Fitting a nanobody to the helices of an OmpH family protein

The chemical problem at this site was a helical surface on which leucine, isoleucine and alanine lay among glutamine, glutamate and arginine. A binder had to cover the greasy patches without burying polar groups that were left with no partner. The target was an OmpH family outer membrane protein from Gammaproteobacteria, possibly a single domain of it.

Target sequence: MKKMMILVAMWLLASSSVWAQSQPVIGIINLEQALFNTDAARALEENTRSQFRTDEERLERLNGELREIIERAQRDESIMSEDELRQLNSDAEEKQVQMQVIAERLQNAWNQRQQQFIESQRQFLGQAIEAVVQEGSYDIVLNAEAVAYFNNSFDITALVTAKLNELAR

Starting nanobody: QVQLVESGGGLVQAGGSLRLSCVVSGSLFVGFMMGWYRQAPGKQRELVAAIKIRGITKYVDSVKGRFTISKDNAKKTVYLQMNSLKPEDTADYFCNLQYFVDPDDSVWGQGTQVTVSS

Modelled complex:
Amino acid sequence: MKKMMILVAMWLLASSSVWAQSQPVIGIINLEQALFNTDAARALEENTRSQFRTDEERLERLNGELREIIERAQRDESIMSEDELRQLNSDAEEKQVQMQVIAERLQNAWNQRQQQFIESQRQFLGQAIEAVVQEGSYDIVLNAEAVAYFNNSFDITALVTAKLNELAR
Amino acid sequence: QVQLVESGGGLVQAGGSLRLSCVVSGSLFVGFMMGWYRQAPGKQRELVAAIKIRGITKYVDSVKGRFTISKDNAKKTVYLQMNSLKPEDTADYFCNLQYFVDPDDSVWGQGTQVTVSS
Repeated sequence: MKKMMILVAMWLLASSSVWAQSQPVIGIINLEQALFNTDAARALEENTRSQFRTDEERLERLNGELREIIERAQRDESIMSEDELRQLNSDAEEKQVQMQVIAERLQNAWNQRQQQFIESQRQFLGQAIEAVVQEGSYDIVLNAEAVAYFNNSFDITALVTAKLNELAR
Repeated sequence: QVQLVESGGGLVQAGGSLRLSCVVSGSLFVGFMMGWYRQAPGKQRELVAAIKIRGITKYVDSVKGRFTISKDNAKKTVYLQMNSLKPEDTADYFCNLQYFVDPDDSVWGQGTQVTVSS
């Protein structure tokens, strides 16, 4: 609904610029899509998936070991000594502490990698947008989030992605 | 078989206090997270308070400063001290023990009703 108001206003502006013999050259960019479609983003995703795979496998192993402890307690607790039950509780707690540490590390690593990637690309993003604007003589570039509707002919996201890939070389 | 038995619910006037208890039966009193959830009629179950294995506590904003979660390992019991009760706290309160990282793989109690009259 809010994006519809902006598209209507742009439509009206385009109509009213007949006097200027040219209409403004407008580009629409999805900034997030421009960044995350880059070769650098794909490399980050591949690296991140590889790192998470190792930790996820460790979590799955710990989860399986904890299930075995619980099943043994459910099956055998009435015939186990106090010392055996105390050992099962200690073993379960140890597994749960390790699982919590790994889960927290995964969450922190994901957040940190996303933040580091965005920060590493900020300067290049500005340069890429400027280059695309100069090459296409754009008068204005709008964020897609601010626009309720646009024709794909206005979309410069892929051009900015391509420029970002060039700058990373 | 691990079972959770809640107690301490009841009818109380606004501004009053209740202490809920959740006794964990069985040999294992270890949880990735232990907590209290509540469900008012026609609403979804929501987290109220939780305590993690390393003692970190979490509370929903609406109860912060009024409710306190604690545990007693020797008694295998999790407590919820509820002070300054409000009519909007009226709900069934459920104890939850999460052994695993996946919260859907957890054990629930049968619940205890808390009714706060205005």

Nothing was measured in a lab; every structure and every effect came from computational prediction. Residues are numbered sequentially along each chain, not by an antibody scheme. Replacements were always in the binder, and each mutant was compared with the parent, meaning the best design up to that point.

The first mutant, R54T in CDR2, had lower predicted affinity. Neither it nor the starting design could be placed confidently on the target, so no contacts explained the drop.

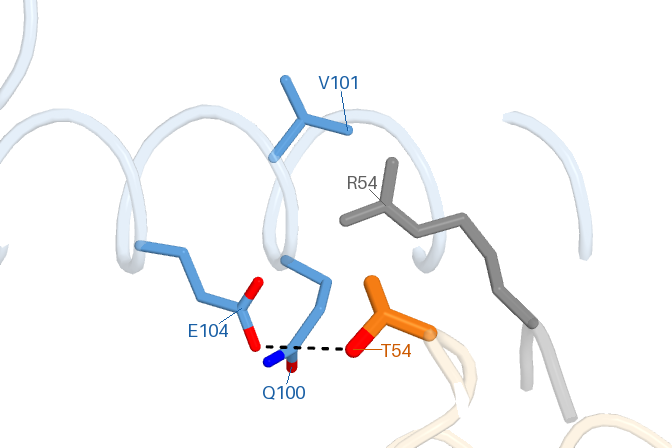
R54T near target Gln100, Val101 and Glu104, with the old side chain gray, the new one orange and target residues blue. Throughout, dashed lines are the polar contacts of just the one model drawn; the discussion ignores those that don't recur across predictions.

With I53V, also in CDR2, predicted affinity was higher. The binder now settled into a defined position, with Val53 against the target's Gln96, Val97 and Gln100. Valine keeps isoleucine's branched shape with one carbon fewer and may have fitted the helix more easily, though there was no reliable earlier pose for comparison. This mutant became the parent.

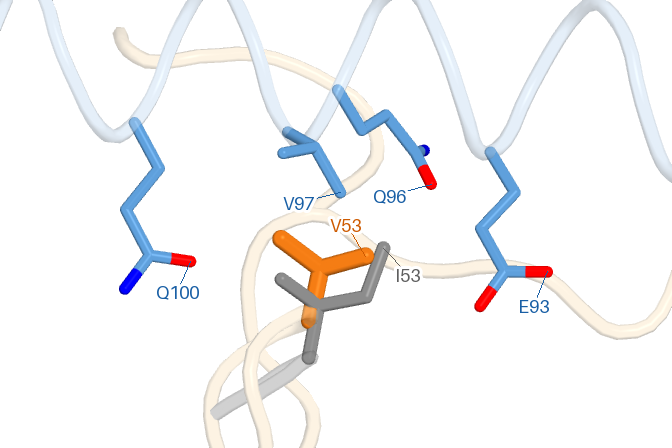
I53V with target Glu93, Gln96, Val97 and Gln100.

F32I in CDR1 raised predicted affinity and was carried forward. The phenylalanine had rested on target Met99 and Gln100, whereas isoleucine touched Gln96 and Met99. The smaller side chain perhaps sat more comfortably there, even though binder Ser27 lost contact with target Leu85 and binder Arg54 lost a backbone hydrogen bond to target Gln100.

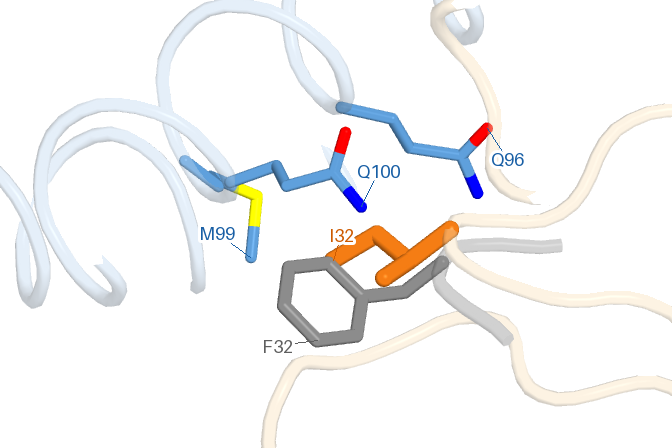
F32I with target Gln96, Met99 and Gln100.

D105E in CDR3 left predicted affinity about the same. Both acids formed a salt bridge with target Arg67, so the extra methylene apparently added little. The parent kept Asp105.

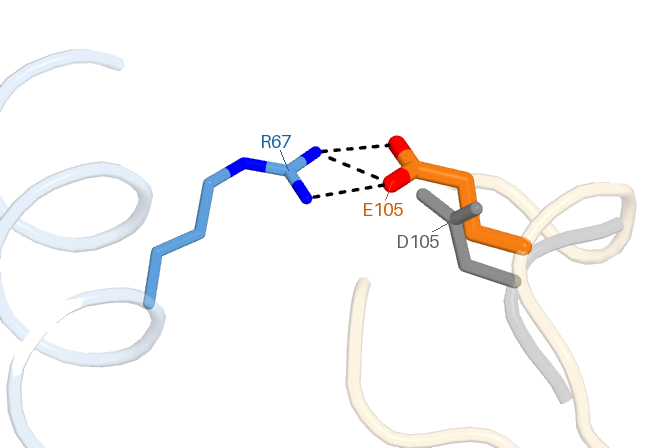
D105E with target Arg67.

Predicted affinity was lower for L28Q in CDR1. Leucine had nestled among the target's Ile70, Ala73, Leu88 and Asn89, while glutamine turned to Glu77 and hydrogen-bonded with it. Binder Phe29 moved onto target Ile69, Ile70 and Ala73 but gave up its backbone hydrogen bond to Asn89. A polar amide seemed a poor match for this largely hydrophobic patch, and Leu28 stayed.

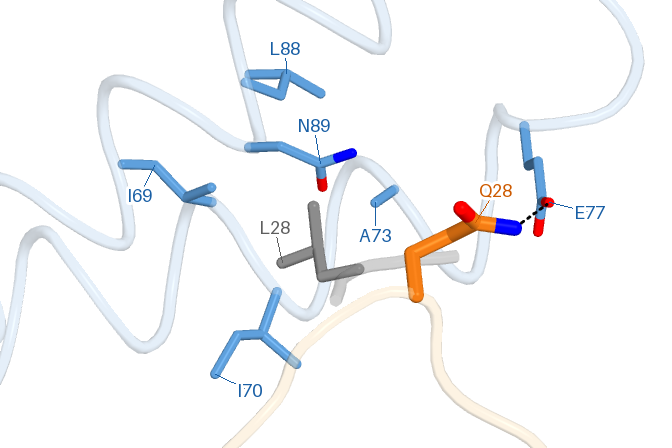
L28Q with target Ile69, Ile70, Ala73, Glu77, Leu88 and Asn89.

Combining R54W, Y99D and D105N gave much lower predicted affinity and no dependable pose. In the parent, Arg54 touched the target's Val97 and Val101, hydrogen-bonded to Gln100 and paired with Glu104. Binder Tyr99 lay on target Ile70 with a backbone hydrogen bond to Gln96, and binder Asp105 paired with target Arg67. Losing two salt bridges and putting a charge by a hydrophobic residue could each have hurt, but the effects could not be separated. The mutant was dropped.

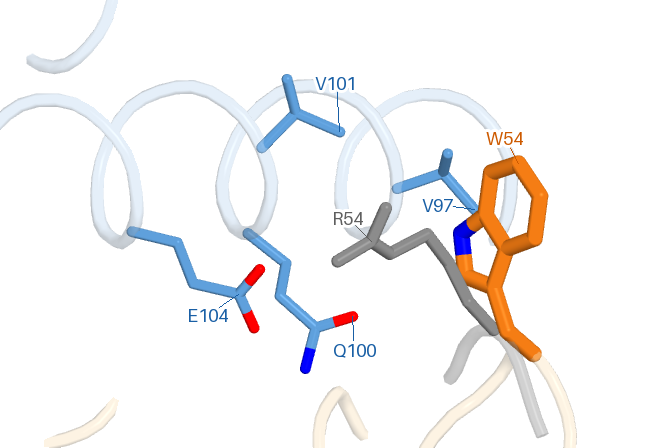
R54W laid onto the parent's pose, with target Val97, Gln100, Val101 and Glu104.

L28V made little difference to predicted affinity, and the parent was retained. Of leucine's target partners, valine reached only Ile70. Binder Phe29 gained contact with target Asn89, and the backbone hydrogen bond to Gln96 passed from binder Gly31 to Val30, so the loop may have adjusted around the smaller hydrophobic residue.

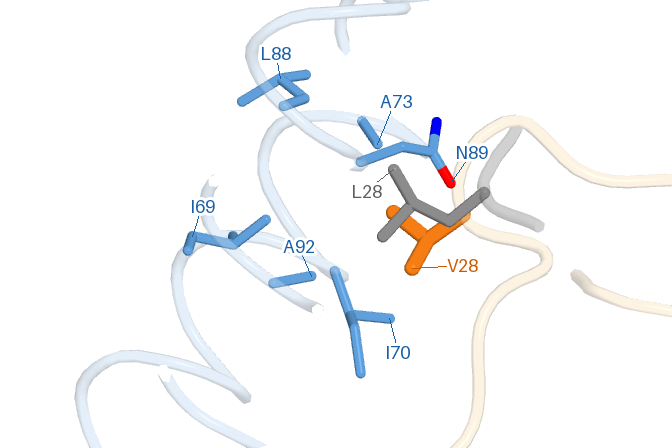
L28V with target Ile69, Ile70, Ala73, Leu88, Asn89 and Ala92.

The mutant carrying G26V, F29M and K52F had higher predicted affinity and became the parent. Gly26 had only grazed target Glu77, whereas valine covered Ala73 and Gln74. Met29 kept the backbone hydrogen bond to target Asn89. Phe52 made no consistent contact, giving up the lysine's packing on target Gln100 and its salt bridge to Glu104. Elsewhere, binder Arg54 gained a backbone hydrogen bond to target Glu93, and framework Lys76 paired with target Glu77. This mutant alone could not show which replacement mattered.

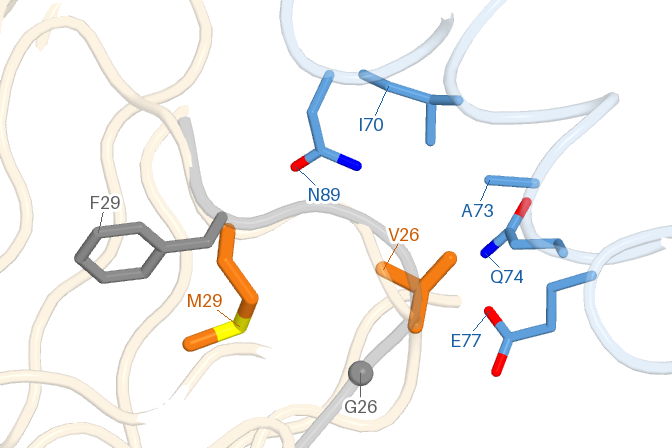
G26V and F29M with target Ile70, Ala73, Gln74, Glu77 and Asn89.

The reversion V26G lowered predicted affinity, so valine was kept. Glycine lost the contacts with target Ala73 and Gln74, and the Arg54 bond to Glu93 and the Lys76 salt bridge disappeared too. This isolated a contribution from Val26, which probably both covered the helix and steadied the loop.

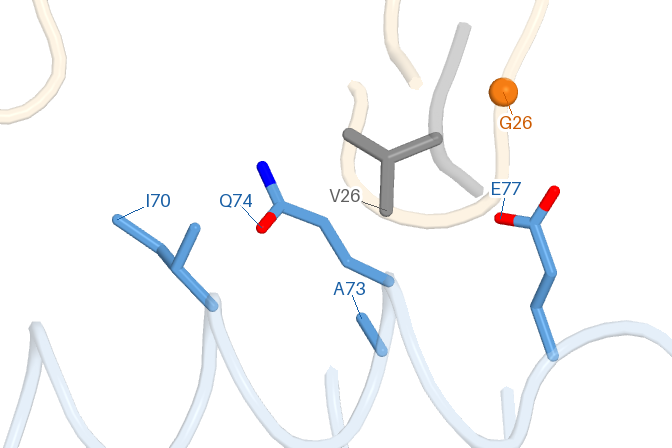
V26G with target Ile70, Ala73, Gln74 and Glu77.

For S27N, predicted affinity was essentially unchanged. Asparagine lost serine's packing against target Glu77 but preserved the backbone hydrogen bonds to Glu77 and Asn89, suggesting that the main chain did most of the work. Ser27 remained.

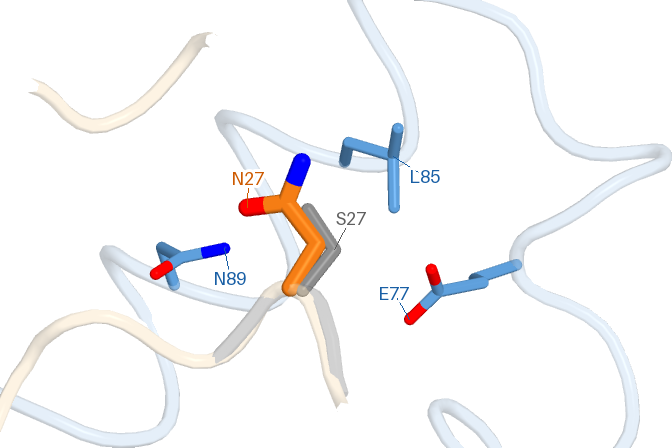
S27N with target Glu77, Leu85 and Asn89.

G31A in CDR1 sent predicted affinity much lower and was discarded. Glycine had made a backbone hydrogen bond to target Gln96, but with alanine the binder could no longer be placed reliably, leaving the cause unclear.

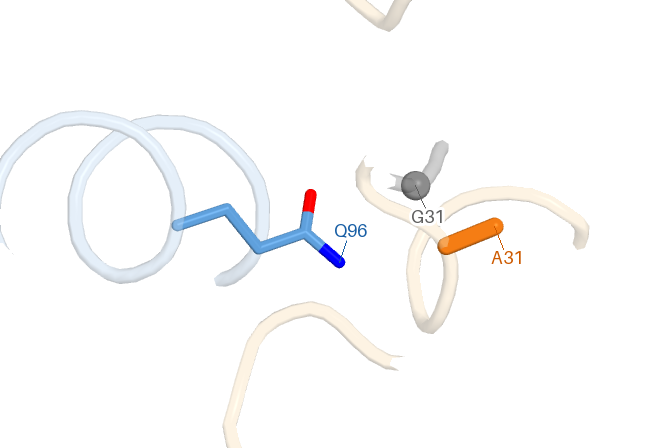
G31A laid onto the parent's pose, with target Gln96.

Predicted affinity held roughly level with G31S. Serine kept the backbone hydrogen bond to target Gln96, and binder Val30 added another. Since serine is larger than alanine, simple crowding could not account for the alanine result, and the contacts did not explain the difference. The parent kept glycine.

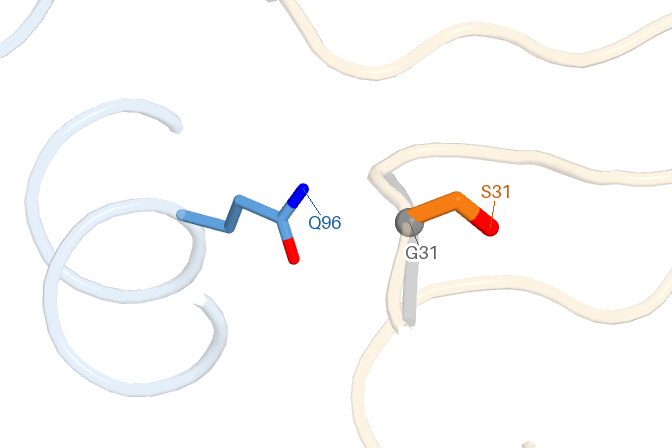
G31S with target Gln96.

Together, G55S, Y99F and F100L gave far lower predicted affinity, with no trustworthy pose, and were not kept. In the parent, Gly55 only brushed target Glu93 and Tyr99 lay on Ile70, while Phe100 spread across the target's Asn63, Leu66, Arg67, Ile70 and Met99. Losing that broad ring was a plausible cause, but the missing tyrosine hydroxyl or the loss of glycine's flexibility could also have contributed.

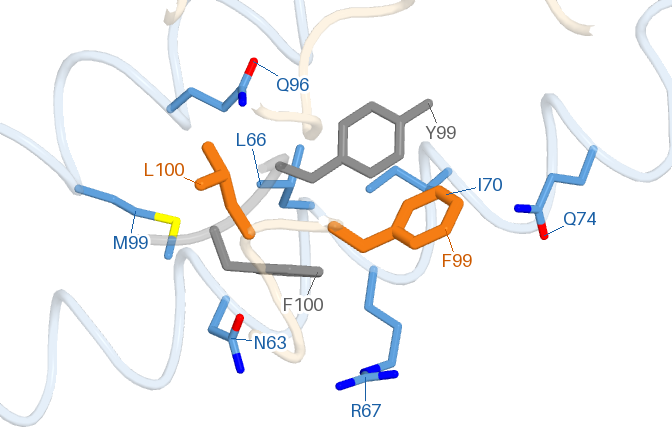
F100L and Y99F with target Asn63, Leu66, Arg67, Ile70, Gln74, Gln96 and Met99.

V26W had lower predicted affinity than the parent, which stayed in place. Tryptophan kept valine's contacts with target Ala73 and Gln74, reached Ile70 and hydrogen-bonded to Glu77. However, binder Ser27 and Gly31 lost their backbone hydrogen bonds to target Glu77 and Gln96 respectively, and Val30 left Ala92 while picking up a bond to Gln96. The bulky ring seemed to buy its extra contacts by displacing the loop.

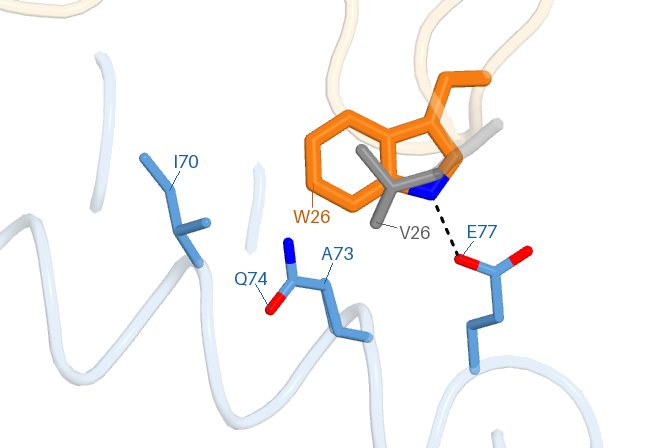
V26W with target Ile70, Ala73, Gln74 and Glu77.

Predicted affinity was much lower when G31P, V53I and R54S were combined. Proline, which has no backbone NH to donate, lost the hydrogen bond to target Gln96. Ile53 touched target Glu93 and Gln96 instead of Val97, and Ser54 kept neither of arginine's contacts with Glu93 and Val97. Changes at 53 and 54 had fared poorly or favored valine before, but no single replacement could be blamed here. None was carried forward.

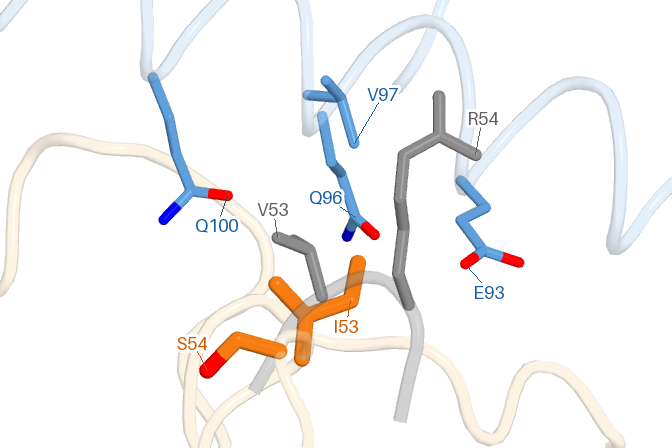
V53I and R54S with target Glu93, Gln96, Val97 and Gln100.

V26I was about neutral for predicted affinity. Isoleucine covered target Ala73 and Gln74 just as valine had, consistent with a spot suited to a modest branched side chain. The parent kept valine.

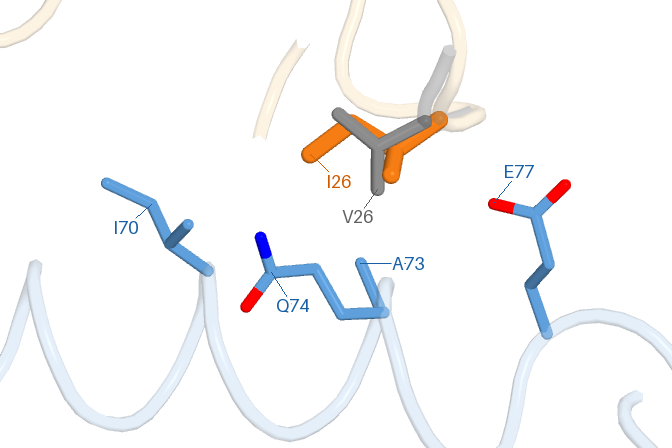
V26I with target Ile70, Ala73, Gln74 and Glu77.

A mutant with L28Y, R54H and Y99R showed far lower predicted affinity and no clear binding position, so it was set aside. It altered the leucine that sat among target Ile69, Ile70, Asn89 and Ala92, shortened the side chain lying on Val97, and put a positive charge where tyrosine had met Ile70. Any of these might have been responsible.

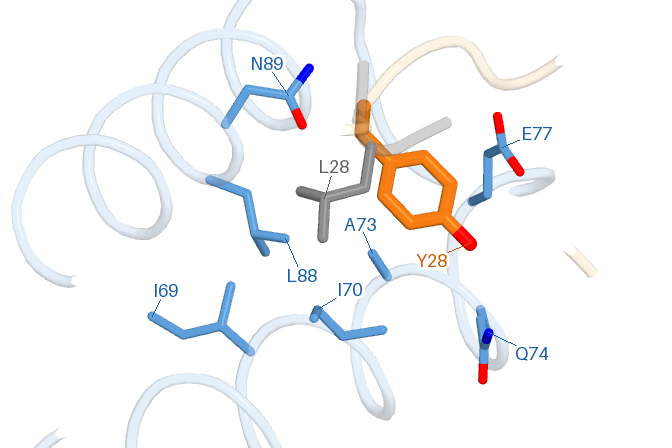
L28Y with target Ile69, Ile70, Ala73, Gln74, Glu77, Leu88 and Asn89.

With L28F alone, predicted affinity was much lower. Phenylalanine touched the same target residues as leucine (Ile69, Ile70, Asn89 and Ala92), but binder Val26 lost Ala73, and binder Ser27 lost its packing on Glu77 and its backbone hydrogen bond to Asn89. The rigid ring probably pushed its neighbors out of position, and Leu28 was retained.

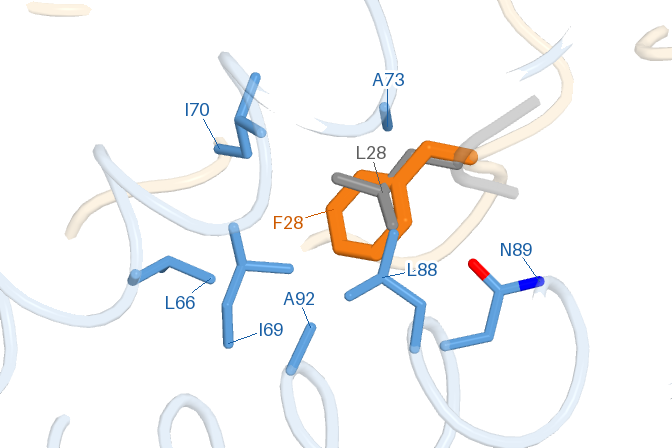
L28F with target Leu66, Ile69, Ile70, Ala73, Leu88, Asn89 and Ala92.

The best design overall carried G26V, F29M, F32I, K52F and I53V. Its predicted affinity was far higher than that of the start, although its modelled interface was only moderately confident.

Final nanobody: QVQLVESGGGLVQAGGSLRLSCVVSVSLMVGIMMGWYRQAPGKQRELVAAIFVRGITKYVDSVKGRFTISKDNAKKTVYLQMNSLKPEDTADYFCNLQYFVDPDDSVWGQGTQVTVSS

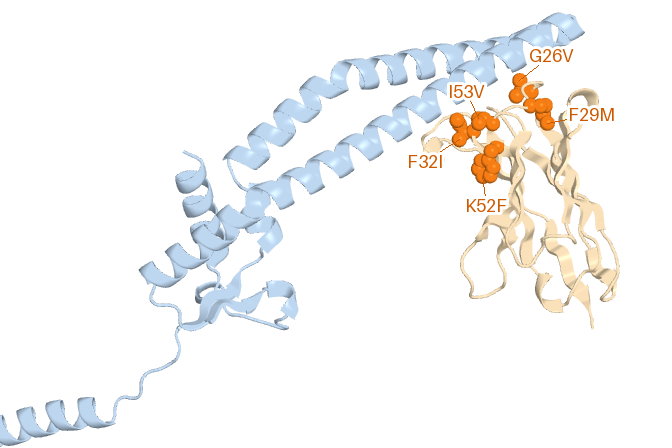
The final complex, with the target pale blue, the binder pale orange and side chains that differ from the start as orange spheres.

Taken together, the predictions favored a CDR1 lying along the target helices with compact aliphatic side chains: valine or isoleucine at binder position 26 over target Ala73 and Gln74, leucine (or valine, in an earlier parent) at 28 by Ile70, and isoleucine at 32 by Gln96. Backbone hydrogen bonds from binder positions 27, 29 and 31 engaged target Glu77, Asn89 and Gln96, with serine or asparagine acceptable at 27 and glycine or serine at 31. In CDR2, the predictions favored Val53 and Arg54 against target Val97. Binder Tyr99 and Phe100 covered the patch around target Ile70, binder Val101 met Met99 and Ala103, and framework Lys76 paired with Glu77, though none of these was changed alone. The predictions argued against glycine or tryptophan at 26, glutamine or phenylalanine at 28 and alanine at 31, and more generally against added bulk that cost the loop its backbone hydrogen bonds.